Side-chain replacements in a nanobody against CHY_1414

The target was the UPF0102 protein CHY_1414 from Carboxydothermus.

Target sequence: MNRRELGQKWEELAEQYLRKKGYKILTRNYQIRGGEIDIVAQDGEFLVFIEVRFRSDISFGTPSETVNEKKKASLKKAIKVYIHENFLYHLQPRVDFIGIEQKDNRFFVNHYQNVLDF

Starting nanobody, numbered sequentially along the chain: DVQLVESGGGLVNPGGSLRLSCAASGRTSDILAMGWFRQAPGKEREFVVAIFWVESGPDAVSLEGRFTISRDNAKNTVYLQINSLRPEDTAVYYCASAFPTPNGDFSLPENYDYWGQGTLVTVSS

The predicted pose of the binder on its target:
């Protein structure tokens, strides 16, 4: 399985994880000039913007920072455009991070909620 | 709730192979992961192998050499293929299912919500 096909399978796994937790998936692979969001979902009153990452043979561990400042700016830009385009001003925006980790033919799902302040 | 029923255990010679089955019923659409554990006499329950229960996930996963978990979604069933059996593989084998849990390590039994009654595998010494 090539790297592109593997990345698609992990994004689909993250989506299924969210659906099984009761999230409503609104948009996949949202892109604008200068920003992108892997999954947009609704969790009750929260509008959740999800970044999906996969690491093979490497644990995420407890990194001090999971998103650099350039990525933060890009995400905030895309979030503002998404909310404006869809008239979703009544929902509370939230950014989540889902890391999928493979070790010894096992998969770990690490869901970090509310990883950026607004 | 989820109900799990294991089958396929038995007596087998060293070097042989065995295929265990675990049939799931109930709230199977909510299951995120299925796993196999085993418990030898006088030992703690140990993880064998697991698989994500999603349409886009792998249909089979092998653990380093001898253990392969596979799934048949149409039958709500997972299988454990055990090859090159050794006397130390003698144990009760348990099937378990897990609902989604944030930050889940599916090698840990505490992350599984429902368990089968187990099936005994005995490898001659």
């Amino acid at each position: 399985m090539n790297r592109r096909e593997l990345g698609q399978k992990w994004e689909e796994l993250a989506e299924q994880y969210l659906r099984k937790k009761g999230y409503k998936i609104l948009t996949r692979n949202y892109q604008i000039r200068g920003g992108e969001i892997d999954i947009v979902a609704q969790d009750g009153e929260f509008l959740v913007f999800i970044e999906v990452r996969f690491r093979s043979d490497i644990s995420f561990g407890t990194p001090s920072e999971t998103v650099n400042e350039k990525k933060k700016a890009s995400l905030k830009k895309a979030i503002k455009v998404y909310i404006h385009e869809n008239f979703l001003y009544h929902l509370q925006p939230r950014v989540d991070f889902i890391g999928i980790e493979q070790k010894d033919n096992r998969f770990f799902v690490n869901h970090y909620q509310n990883v950026l302040d607004f | 709730d989820v109900q799990l029923v294991e089958s396929g255990g038995g007596l087998v010679n060293p070097g042989g192979s065995l295929r265990l089955s675990c049939a799931a019923s109930g709230r199977t659409s909510d299951i995120l992961a299925m796993g196999w554990f085993r418990q030898a006499p006088g030992k703690e329950r140990e993880f064998v192998v697991a698989i994500f229960w999603v349409e886009s996930g792998p249909d089979a996963v092998s653990l380093e050499g001898r253990f392969t978990i596979s799934r048949d979604n149409a039958k709500n069933t997972v299988y454990l293929q055990i090859n090159s059996l050794r006397p130390e593989d003698t144990a009760v084998y348990y099937c378990a299912s897990a609902f989604p849990t944030p930050n889940g390590d599916f090698s840990l039994p505490e992350n599984y919500d429902y368990w089968g009654q187990g099936t005994l595998v005995t490898v001659s010494s």

Every structure and binding effect described here was predicted by computation rather than measured.

1. Judged against the starting design, which served as the first template, G104L conferred improved predicted binding. In this CDR3 position, glycine and leucine both made a main-chain hydrogen bond with target V109, so the contacts did not explain the gain. Leucine is less flexible than glycine and may have steadied the loop. This mutant became the template.

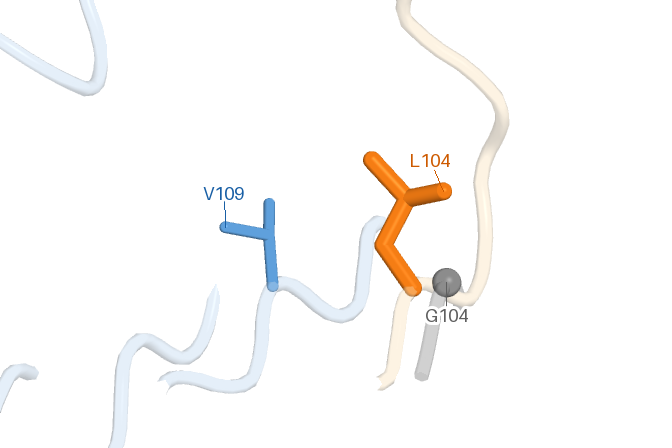
G104L beside target V109, with the old side chain in gray, the new one in orange and target residues in blue. Each close-up shows one of several predicted models, with close polar atoms joined by dashes; some don't hold up in repeat predictions, and the text doesn't count them.

2. The L32M mutant's predicted affinity, compared with that of the template, was lower. The CDR1 leucine had rested against Y17 on a target helix, and with methionine the nanobody could not be placed reliably. Both residues are hydrophobic, so the site may prefer a compact, branched side chain to a long, flexible one. Leucine stayed.

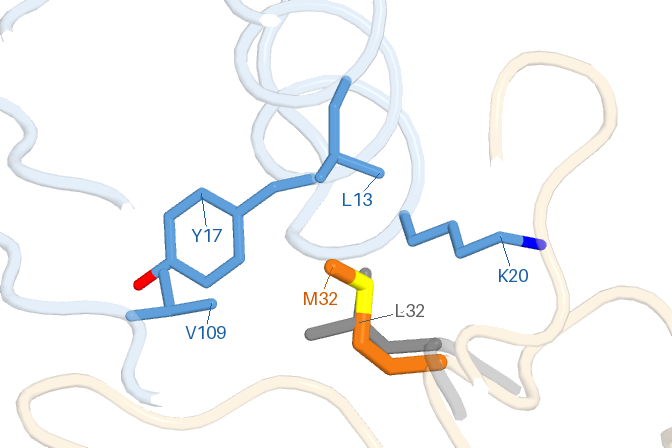
L32M among target L13, Y17, K20 and V109.

3. P102I, when compared with the template, produced looser modelled binding. The CDR3 proline had formed a backbone hydrogen bond with H111 on a target strand, whereas the mutant had no dependable binding geometry. A bulky hydrophobic group may have suited this spot poorly, and the replacement was dropped.

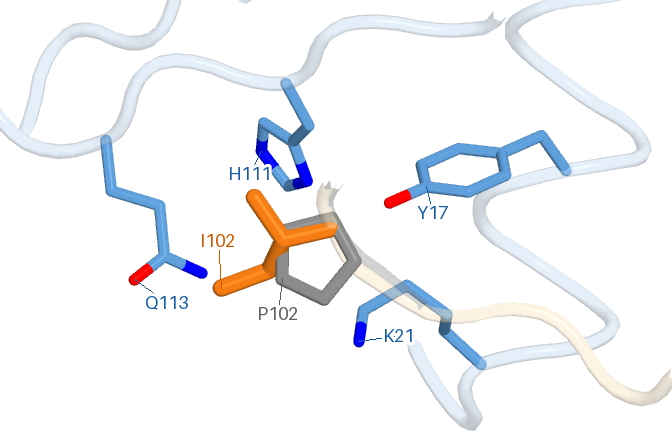
P102I near target Y17, K21, H111 and Q113.

4. The binder was changed by T101G/L104V, with no net effect on predicted binding. Both CDR3 positions kept their backbone hydrogen bonds, to target Y17 and V109 respectively. Elsewhere, binder F47, A50 and L63 gained contact with target N105, F107 and D104, while binder D105 and S107 lost their hold on target R106. These shifts may have cancelled out, and the template was unchanged.

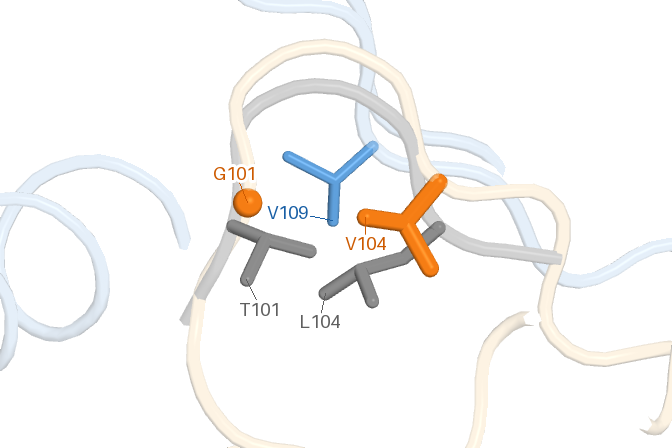
T101G/L104V with target V109.

5. Swapped into the template, F106L boosted computed binding. The CDR3 phenylalanine had lain against target F107 and V109. Leucine kept the packing and the main-chain hydrogen bond with F107 but gave up V109. Losing a contact does not explain a gain, though the smaller side chain may have fitted more easily beside the strand. F106L was carried forward.

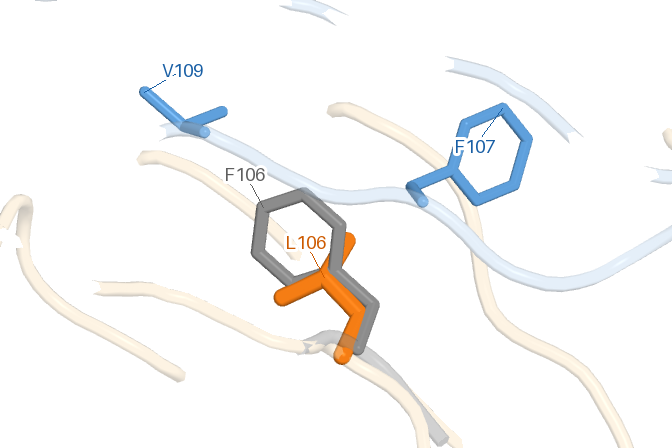
F106L beside target F107 and V109.

6. Relative to the template, N103D/L104E conferred greatly diminished predicted binding. In CDR3, N103 had only grazed target V109 and N110, while L104 had both packed against V109 and bonded to its backbone. No convincing complex emerged for the mutant. Placing neighboring negative charges by a hydrophobic strand residue was probably costly, although neither replacement was tested alone. Both were discarded.

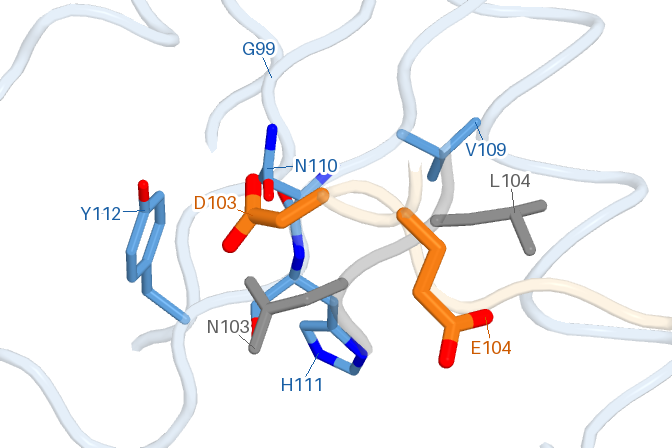
N103D/L104E laid onto the template's pose, near target V109, N110, H111 and Y112.

7. The computed affinity of the F99R mutant was about the same as the template's. Neither phenylalanine nor arginine made lasting contact with the target from this CDR3 position, which probably explains why such a drastic change in chemistry mattered so little. The template kept phenylalanine.

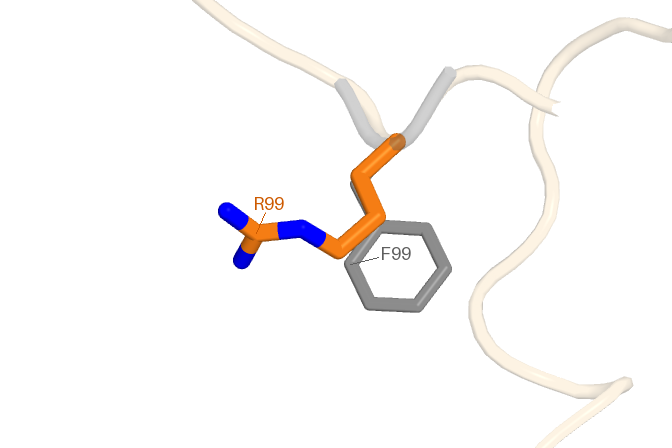
F99R, with no target residue close enough to be drawn.

8. P100A produced far looser predicted binding than the template showed. This CDR3 proline had nestled against Y17, K20 and K21 of the target helix, and alanine reached only Y17. The ring likely supplied a nonpolar surface for the hydrocarbon stems of the lysines, and it may also have fixed the shape of the loop. Proline was retained.

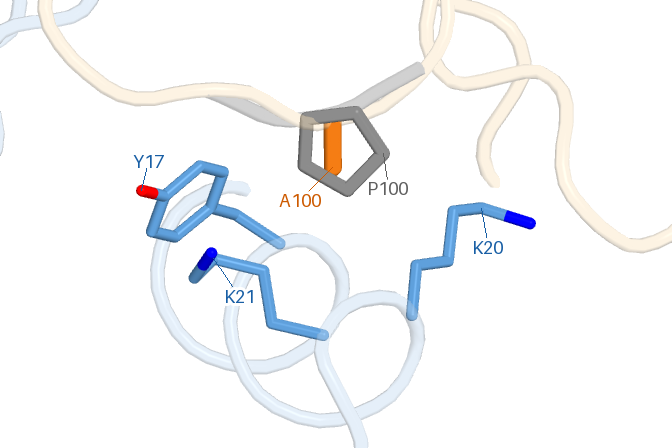
P100A against target Y17, K20 and K21.

9. The binder was changed by L32I/F52I/D105Y, and a large predicted impairment followed. In the template, L32 had touched target Y17 and K20, and F52 in CDR2 had covered target L13, F107 and V109. D105 in CDR3 had formed a salt bridge with target R106 and leaned on F108. The mutant's placement was uncertain. Losing the aromatic ring or the charge pair could have been responsible, but the effects could not be separated, and the set was rejected.

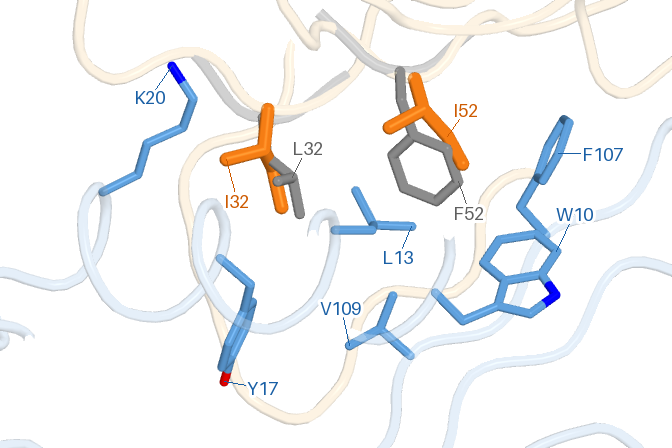
L32I and F52I laid onto the template's pose, among target W10, L13, Y17, K20, F107 and V109.

10. Introduced into the template, S56N/P100Y/P102K severely impaired modelled binding. S56 in CDR2 had only brushed target E12, but P100 had sat against the target helix and P102 had bonded to the backbone of target H111. The mutant gave no trustworthy arrangement to inspect. Given the P100A result, losing that proline was a plausible cause, and a lysine near target K21 may have added repulsion. None was kept.

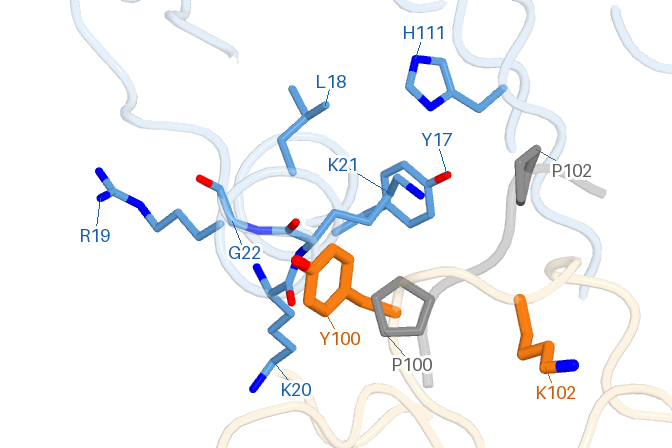
P100Y and P102K overlaid on the template's pose, near target Y17, K20, K21 and H111.

11. Judged against the template, E55D/P102D conferred improved predicted binding. Position 55 in CDR2 had no persistent target contact before or after. At 102, aspartate preserved the backbone bond with target H111, packed against that residue, and added a salt bridge with target K21 and a hydrogen bond to Q113. A short acidic side chain suits such polar, positively charged surroundings, making P102D the likelier contributor, though it was not isolated. Both replacements entered the template.

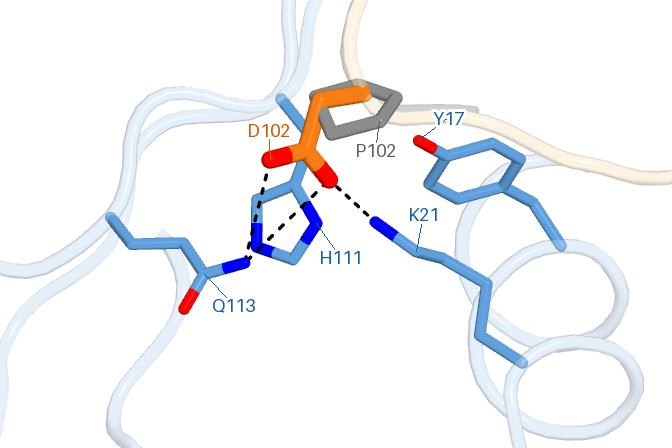
P102D among target Y17, K21, H111 and Q113.

12. The D55Y/S107Q mutant's expected affinity was far below the template's. D55 had not engaged the target steadily, whereas S107 in CDR3 had touched and hydrogen-bonded to target R106. The mutant did not settle into a credible complex. Glutamine may have been too long for the space by R106, although an effect of the tyrosine could not be excluded. The template stood.

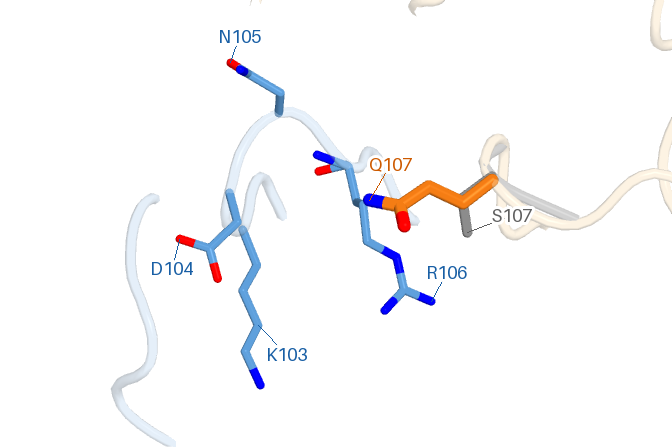
S107Q laid onto the template's pose, beside target K103, D104, N105 and R106.

13. V54I/D102A/L104V, when compared with the template, produced much looser computed binding. V54 in CDR2 had fitted against target L13 and Q16, D102 had engaged target K21, H111 and Q113, and L104 had bonded to the backbone of target V109. The new contacts could not be determined reliably. Alanine cannot make aspartate's salt bridge or side-chain hydrogen bond, which offers one explanation, and crowding at 54 offers another. L104V had been tolerated in mutant 4. All three were dropped.

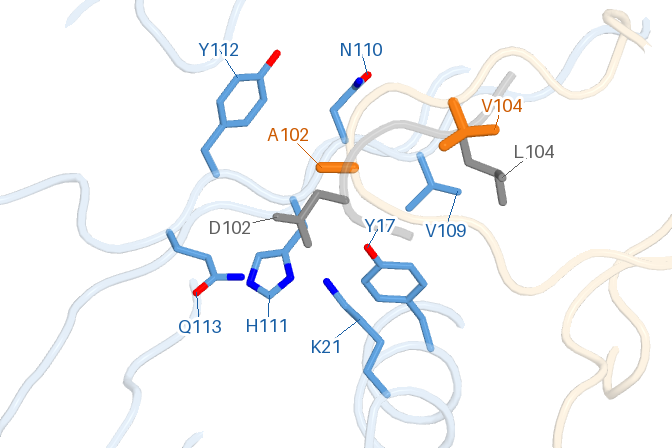
D102A and L104V overlaid on the template's pose, near target K21, V109, H111 and Q113.

14. The binder was changed by S56D, and predicted binding stayed about level. Serine had rested on target E12. Aspartate only skimmed target K9 and E12, while binder P58 gained contact with K9. Attraction to the lysine may have offset repulsion from the glutamate. Serine remained in the template.

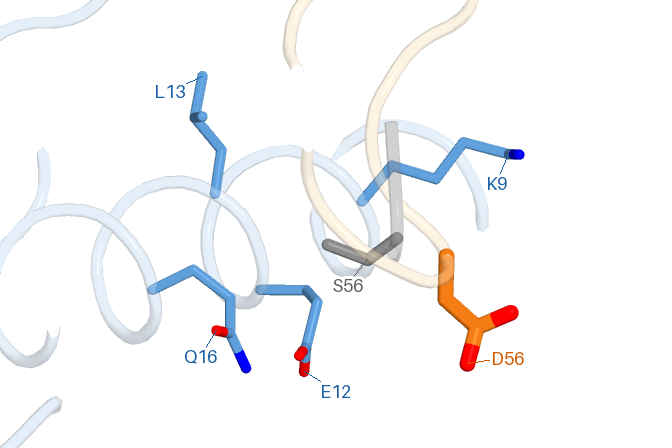
S56D near target K9, E12, L13 and Q16.

15. Swapped into the template, L106N did not appreciably alter modelled binding. Like leucine, asparagine packed against target F107 and paired with its main chain. It also touched target R106 and made a further hydrogen bond to the F107 backbone. That bond may only have repaid the cost of stripping water from the amide. Leucine was kept.

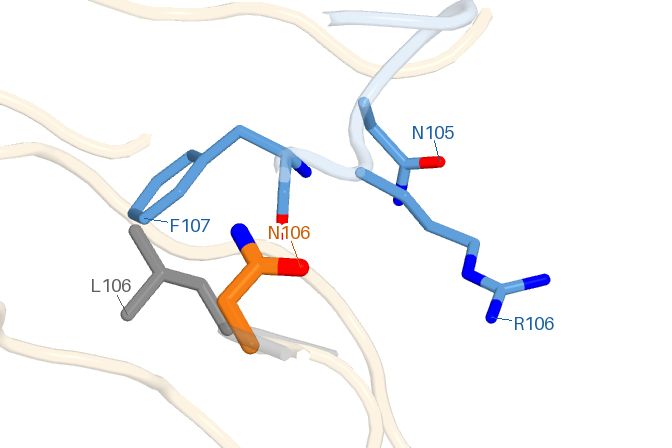
L106N beside target N105, R106 and F107.

16. Set against the template, L32I/L104I/S107G conferred better predicted binding. I32 kept leucine's contacts with target Y17 and K20, and I104 added side-chain packing to the backbone bond with target V109. G107 lost serine's hydrogen bond and scarcely reached target R106, but framework F47 now lay against target N105 and R106. Removing the serine side chain may have let the framework approach. The three replacements were carried forward together.

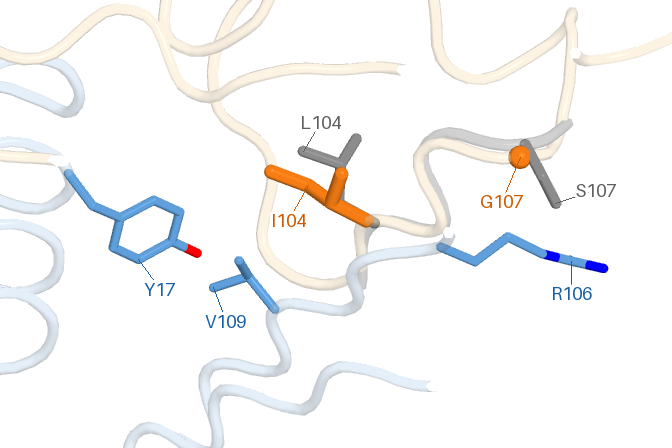
L104I and S107G with target Y17, R106 and V109.

17. The G107S mutant's predicted affinity was far lower than the template's. The restored serine, like glycine, made only glancing contact with target R106 and did not recover its earlier hydrogen bond. Meanwhile, target N105 lost its packing with binder F47 and its hydrogen bond to the backbone of binder V48. This reversal showed that glycine mattered in this template, probably by allowing a loop shape that brought the framework close. Glycine stayed.

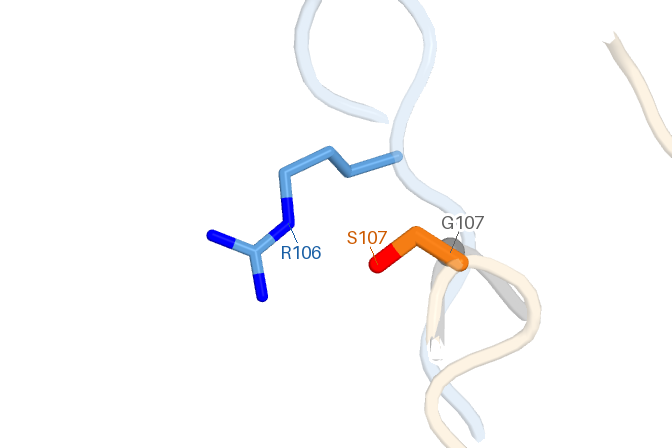
G107S beside target R106.

The best design overall was mutant 16, which differed from the start by L32I/E55D/P102D/G104I/F106L/S107G. It was predicted to bind far better than the starting nanobody, and its interface was modelled with confidence.

Final sequence: DVQLVESGGGLVNPGGSLRLSCAASGRTSDIIAMGWFRQAPGKEREFVVAIFWVDSGPDAVSLEGRFTISRDNAKNTVYLQINSLRPEDTAVYYCASAFPTDNIDLGLPENYDYWGQGTLVTVSS

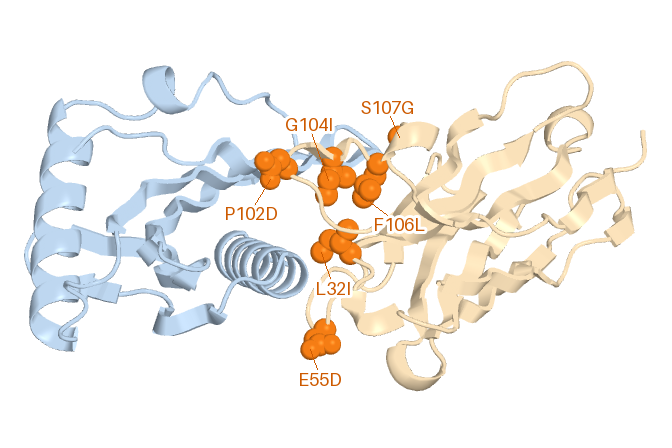
The whole final complex, with the target in pale blue, the binder in pale orange and side chains that differ from the start as orange spheres.

Against this target, the predictions favored a binder that held both the helix and the neighboring strand. On the helix, that meant a branched hydrophobic residue at binder position 32 and proline at 100, set against the patch formed by target Y17, K20 and K21, with the backbones of binder S29 and I31 bonding to K20. Binder F52 spanned helix and strand, and V54 covered target L13 and Q16, although neither was varied alone.

Along the strand, binder positions 102, 104 and 106 paired through their main chains with target H111, V109 and F107. The favored side chains were aspartate at 102, within reach of target K21 and Q113, an aliphatic residue at 104, and leucine at 106, where asparagine did about as well. Binder D105 supplied a countercharge for target R106, and glycine at 107 appeared to let framework F47 and V48 meet target N105.

The predictions argued against methionine at 32, alanine at 100, isoleucine at 102 and a return to serine at 107. With less certainty, because they came in combinations, they also disfavored acidic residues at 103 and 104, lysine or alanine at 102, and glutamine at 107. The single replacements at peripheral positions 56 and 99 made little difference.